Designing a minibinder against KhpA

A lone tyrosine stands at one side of a helical binding site, next to a stretch of hydrophobic side chains edged with lysine and arginine. The site belongs to our target, the RNA-binding protein KhpA from an unclassified Elusimicrobiota bacterium. All structures and binding effects here are predicted by computation, not measured at the bench.

The target sequence: MKEAMCYLLNNLLEKREQAEIEYEEQGSISRFKIKVDPADRGKIIGKDGKIIRSLRNIFSIVGRKNNKKVFIEIV

The starting binder, 94 residues long: QSIEAFKSFYEFLKEAVDALRDDGEISEEAYEKLSNALEALEGDGGDFEEEYNSLDSEEAREAFLDKYADALIKLFKRILRFLERRERRRRRLQ

Structure prediction before any mutation:
Amino acid sequence: MKEAMCYLLNNLLEKREQAEIEYEEQGSISRFKIKVDPADRGKIIGKDGKIIRSLRNIFSIVGRKNNKKVFIEIV
Amino acid sequence: QSIEAFKSFYEFLKEAVDALRDDGEISEEAYEKLSNALEALEGDGGDFEEEYNSLDSEEAREAFLDKYADALIKLFKRILRFLERRERRRRRLQ
């Protein structure tokens, strides 16, 4: 799941070297803390938060299939 | 970009599409379209990894991966659009 997020960000972001991904798993909880360059925040959040909402949805659904509850925070 | 990173994300998208169908988040029609698009990226009748390994320069291999990465990300964005449309309909009915 972390690998999928890394691949996505590497292909979505312009300043991908500035991206920081913190990934933590504790039991059934998977947490992502994602810091990106301000120029790239719009690409992840999208108009009216549409991208980040869909991203959370996709990762949460895959997480449930793997018995994980997924949290994604854009810092 | 590496071929392992591509394969990892490809498998993630396959799992996501299956899970979205199982949870009723996308229609059977959308599931078929997305699944067919994913299979097309695999290169039926040939091994994607075998084709990659048959290239005789690093520039050709990088171009090959970039082309397929672009296609895979476009497919991911298609999935996002399906989810957004369903979310709007759900909100409107509530």

The binder meets KhpA mainly through its first and fourth helices. Every mutation is made in the binder, and each trial is compared with the parent sequence, the best design up to that point.

1. Binder A19, on helix 1, rests against target I61 and K65. If A19Q is made, does binding suffer? No, it is predicted to hold steady. Glutamine keeps the same neighbors, and binder A16 comes against target I58. There seems to be room for a longer side chain but no reward for it, so the parent sequence stands.

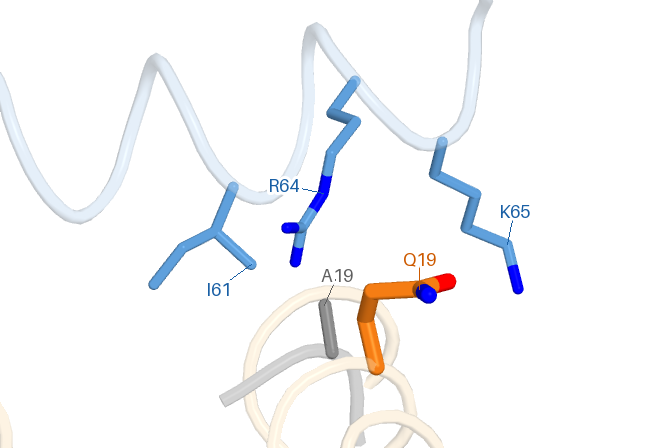
A19Q beside target I61, R64 and K65, with the old side chain in gray, the new one in orange and target residues in blue. Each close-up shows one of several predicted models, with close polar atoms joined by dashes; the discussion ignores those that don't recur across predictions.

2. Next door, binder D18 only grazes target K65. Can we order D18L+A19R without worrying about losing binding? Yes, predicted binding stays level. L18 finds no lasting partner, while R19 still lies against target I61 and K65, bringing two positive charges close. A new salt bridge from binder E15 to that lysine may compensate. Neither mutation is kept.

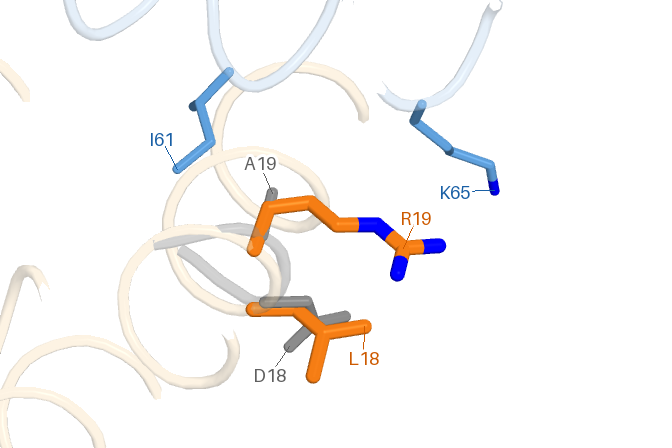
D18L+A19R with target I61 and K65.

3. Binder D22 forms a salt bridge with target K65. Is D22E likely to make the binder stickier? No, binding is expected to be unchanged. Glutamate makes the same bridge, probably because the flexible lysine accommodates either length of acid. D22 stays.

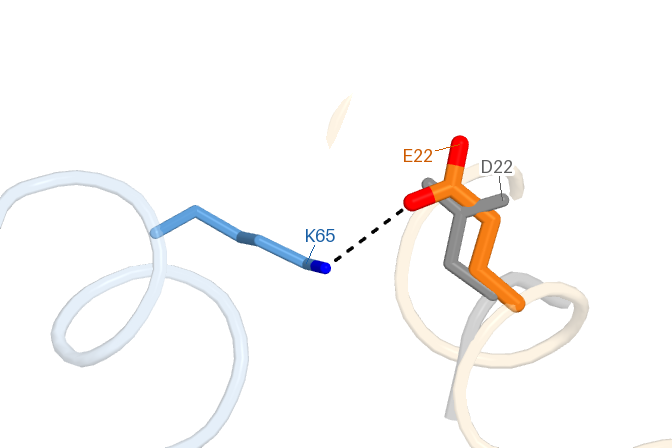
D22E with target K65.

4. Binder Q1 hydrogen-bonds to target N11, S8 brushes target E3, and L20 leans on target I61, while F48 on helix 3 has no regular target partner. Does Q1N+S8A+L20A+F48V improve complementarity? No, modelled binding is about the same. N1 keeps the hydrogen bond and reaches the target's tyrosine, Y7; A8 settles against target E3, and A20 still meets target I61. Binder A16 and L83 gain target I58 and I61 respectively, but the added contacts bring no net benefit, and the set is dropped.

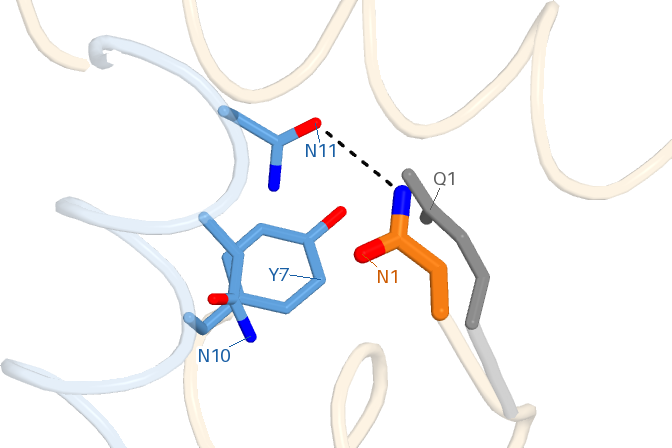
Q1N with target Y7, N10 and N11.

5. Binder F9 nestles among target A4, Y7 and L8, and A69 on helix 4 skims target Y7 and N11. What is the expected affinity change for F9I+A69L? None to speak of. I9 keeps its partners, and L69 meets target Y7 as binder F6 and L72 lose it. Binder F12 picks up target M5 and L8, and binder K77 reaches target L12. The packing appears merely redistributed, and the parent sequence is retained.

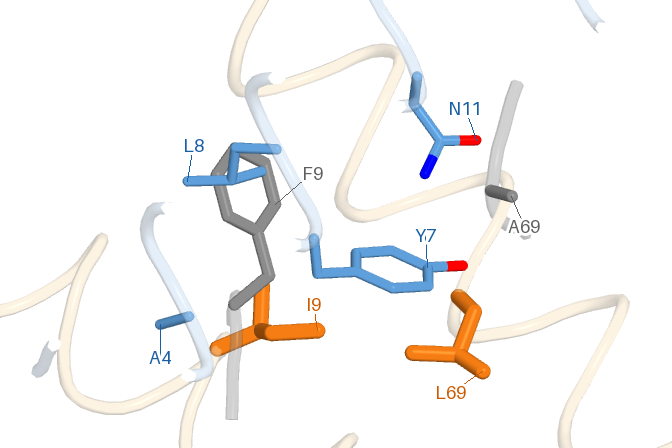
F9I+A69L with target A4, Y7, L8 and N11.

6. Binder R91, near the end of helix 4, has no persistent contact with the target. Does R91L sacrifice binding strength? No, computed strength is preserved. Leucine finds no partner either, suggesting that this position lies outside the working interface. R91 remains.

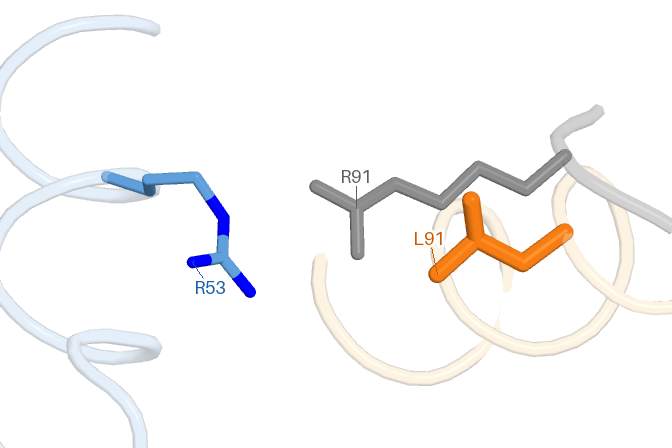
R91L with target R53.

7. Binder F76, on helix 4, sits against target L8, L55 and I58. Recall that binder F9 and A69 lie by target Y7, and that R91 is free. If F9Y+A69M+F76W+R91Y is made, does binding suffer? Yes, the prediction is far worse, and the variant is discarded. It has no reliable bound arrangement, so there are no new contacts to read. Tryptophan may be too bulky, or the hydroxyl of Y9 costly to bury, but no single mutation can be blamed.

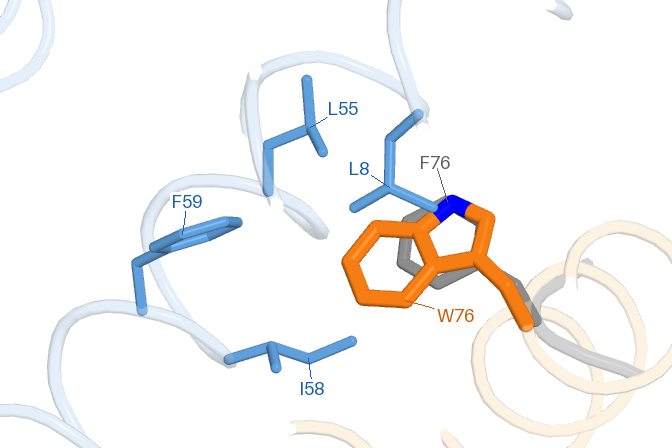
F76W with target L8, L55, I58 and F59.

8. Further along helix 4, binder L83 touches target I58. Can we order L83Y without fear of losing binding? Yes, binding is expected to hold. Tyrosine instead lies against target N57 and hydrogen-bonds to it, apparently an even trade of a hydrophobic contact for a polar one. We keep L83.

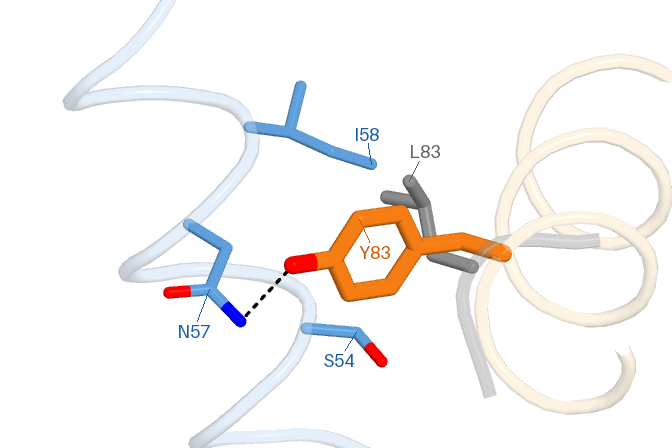
L83Y with target S54, N57 and I58.

9. Binder F12 fits among target A4, I58, F59 and V62. On helix 4, L72 touches target Y7, F76 covers target L8, L55 and I58, and E84 pairs with target K50. Is F12V+L72H+F76L+E84R likely to make the binder stickier? No, it is predicted to be far less sticky and is set aside. No dependable docked structure emerges. Shrinking both phenylalanines could hollow out the interface, and R84 could repel target K50, though these causes cannot be separated.

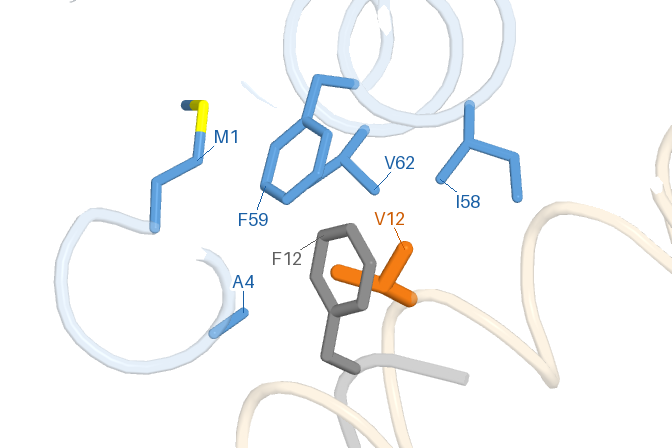
F12V with target M1, A4, I58, F59 and V62.

10. Early in helix 1, binder A5 rests on target Y7, and S8 just reaches target E3. Does A5G+S8A improve complementarity? Yes, predicted binding improves, and this becomes the parent sequence. G5 now only skims target Y7, while A8 sits against target E3. Losing a methyl group may give the tyrosine room, but the contacts offer little explanation, and S8A also appears in trial 4 without a gain.

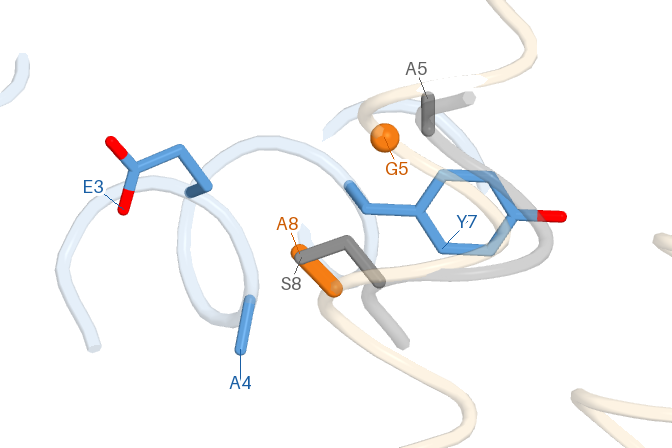
A5G+S8A with target E3, A4 and Y7.

11. Binder E25, in the loop after helix 1, has no consistent target partner. What affinity change should we expect from E25R? Essentially none is predicted. Arginine reaches target I61 and binder L80 meets target I58, while binder A8 loses target E3. These shifts may cancel, and the parent sequence is unchanged.

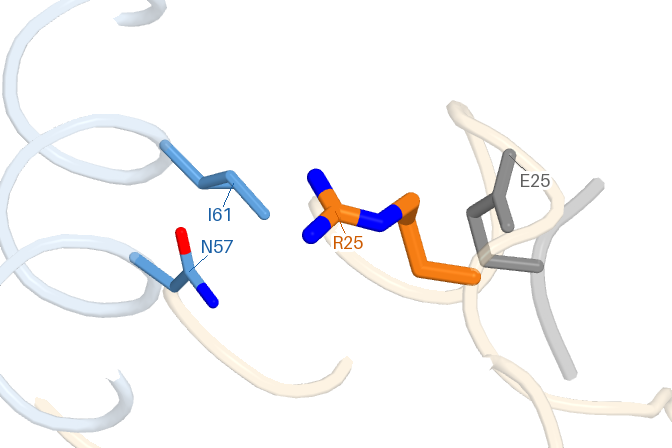
E25R with target N57 and I61.

12. On helix 4, binder L72 touches target Y7, K77 has no settled contact, and L80 lies against target S54. Does L72S+K77F+L80N sacrifice binding strength? No, computed strength improves, and all three mutations are carried forward. S72 nearly lets go of the tyrosine, but F77 covers target I51 and S54, and N80 hydrogen-bonds to target S54 and N57 while touching I58. Binder F76 extends to target S54 and F59, although binder L83 leaves target I58 and binder E84 loses its bridge to target K50. Matching a ring to a hydrophobic patch and an amide to polar neighbors plausibly outweighs the losses, but the credit belongs to the set.

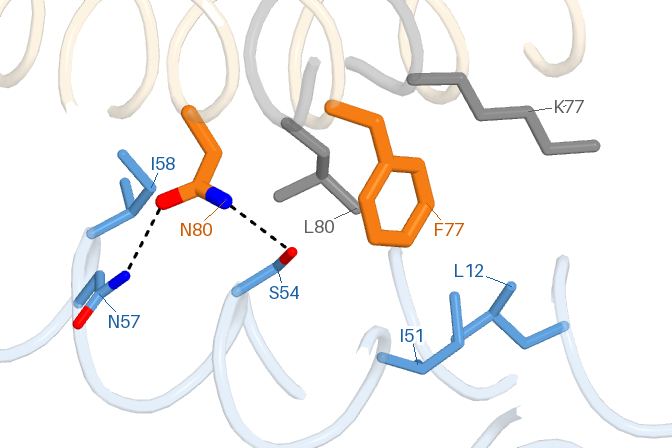
K77F+L80N with target L12, I51, S54, N57 and I58.

13. In this parent sequence, binder E25 makes glancing contact with target R64. If E25R is made now, does binding suffer? No, it is actually predicted to improve, and R25 is adopted. The arginine only brushes target I61, so the contacts do not explain the gain. Comparison with trial 11 suggests that a mutation's value depends on the sequence around it.

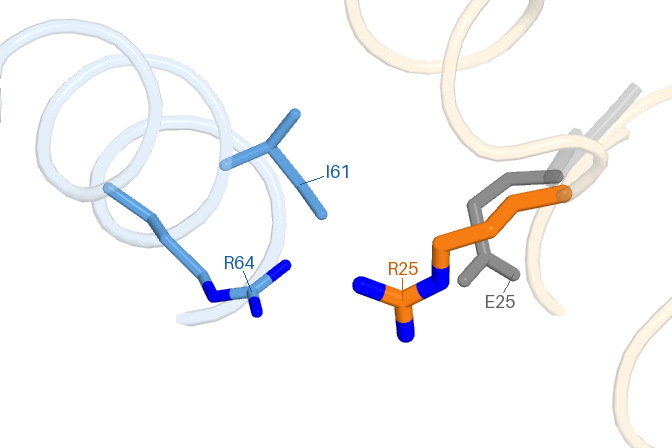
E25R with target I61 and R64.

14. Binder R25 lies lightly on target I61, while F76 now spans target L8, S54, L55, I58 and F59. Can we order R25Y+F76L without worrying about binding? No, predicted binding drops, so the parent sequence stays. Y25 grazes target R64, and L76 retains only target L8. Binder I73 and F77 lose target Y7 and L12 respectively, though binder A19 and A69 gain contacts. Leucine probably cannot fill the ring's space, but removing the helpful arginine may also matter.

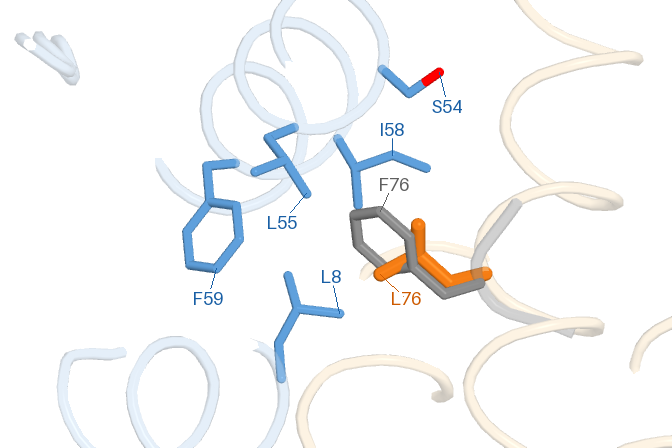
F76L with target L8, S54, L55, I58 and F59.

15. Along helix 1, binder F6 touches target Y7, K7 has no stable target contact, L20 meets target I61, and D23 forms a salt bridge with target R64. Is F6L+K7I+L20A+D23Q likely to make the binder stickier? Yes, it is predicted to be stickier and becomes the parent sequence. L6 and A20 keep their partners, and I7 remains free. Q23 lies against target I61 and R64 and hydrogen-bonds to the I61 backbone. Binder I79 gains target I58, and binder L83 moves from target N57 to I61. The amide and the smaller alanine may together allow a closer fit, although L20A brings no gain as part of trial 4.

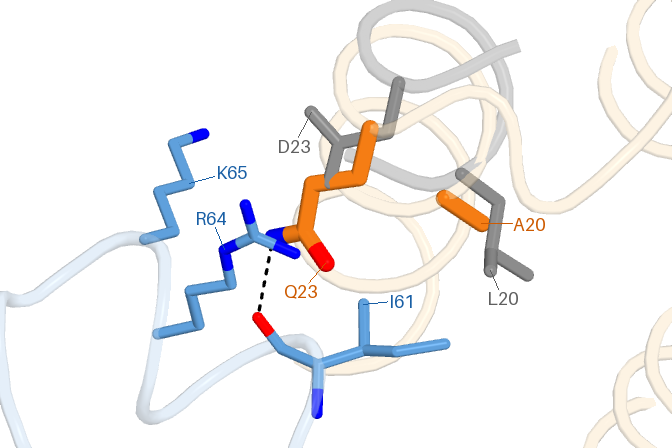
L20A+D23Q with target I61, R64 and K65.

16. Binder E15 touches target V62 and K65 and hydrogen-bonds to target N66. Binder Q23 holds target I61 and R64, Y68 skims target Y7, and F76 occupies its largely hydrophobic patch. Does E15G+Q23L+Y68N+F76Q improve complementarity? No, modelled binding is far worse, and the variant is dropped. Its placement on the target is too uncertain to interpret. Possible causes include a polar amide among hydrophobic residues, lost hydrogen bonds, and a glycine loosening helix 1.

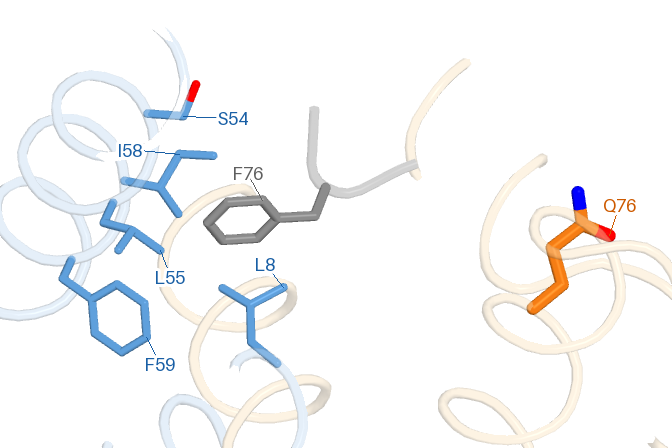
F76Q, overlaid on the parent's bound position, with target L8, S54, L55, I58 and F59.

17. Binder E4 and L93 sit near opposite ends of the chain, neither in sustained contact with the target. What is the expected affinity change for E4R+L93A? Nothing appreciable. The replacements also stay clear of the target, which probably explains the result, and neither is kept.

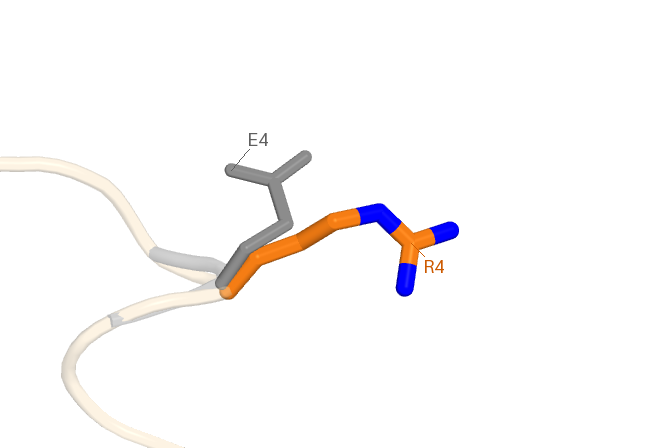
E4R, with no target residue near enough to draw.

The best design overall comes from trial 15 and carries A5G+F6L+K7I+S8A+L20A+D23Q+E25R+L72S+K77F+L80N. It is predicted to bind far better than the starting binder, and its interface is modelled with confidence.

Its sequence: QSIEGLIAFYEFLKEAVDAARDQGRISEEAYEKLSNALEALEGDGGDFEEEYNSLDSEEAREAFLDKYADASIKLFFRINRFLERRERRRRRLQ

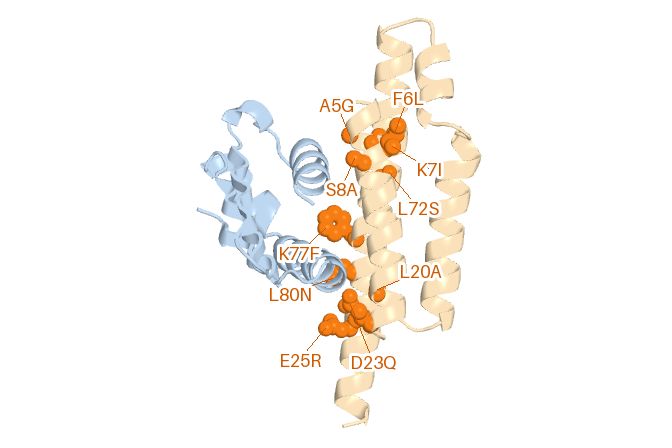
The final complex, with the target in pale blue, the binder in pale orange and side chains that differ from the start as orange spheres.

So what does KhpA want from a binder? The predictions favor a hydrophobic center, with binder F12 against target A4, I58, F59 and V62, and binder F76 against target L8, L55, I58 and F59. Every variant replacing F76 fares worse, though always with other mutations present. Near target Y7 and L8, binder L6, F9 and I73 supply nonpolar packing, and isoleucine appears tolerated at position 9.

Around that center, the favored combinations place binder F77 by target L12 and I51, and neutral amides where hydrogen bonds are available: N80 for target S54 and N57, and Q23 for the backbone of target I61. They retain binder E15 beside target N66, with a small A20 and, in the right background, R25 near target I61. The predictions offer little reward for changing binder positions 18, 19 and 22 or the far end of helix 4. They argue against combinations that shrink the central phenylalanines or put a bulkier or polar side chain at binder position 76.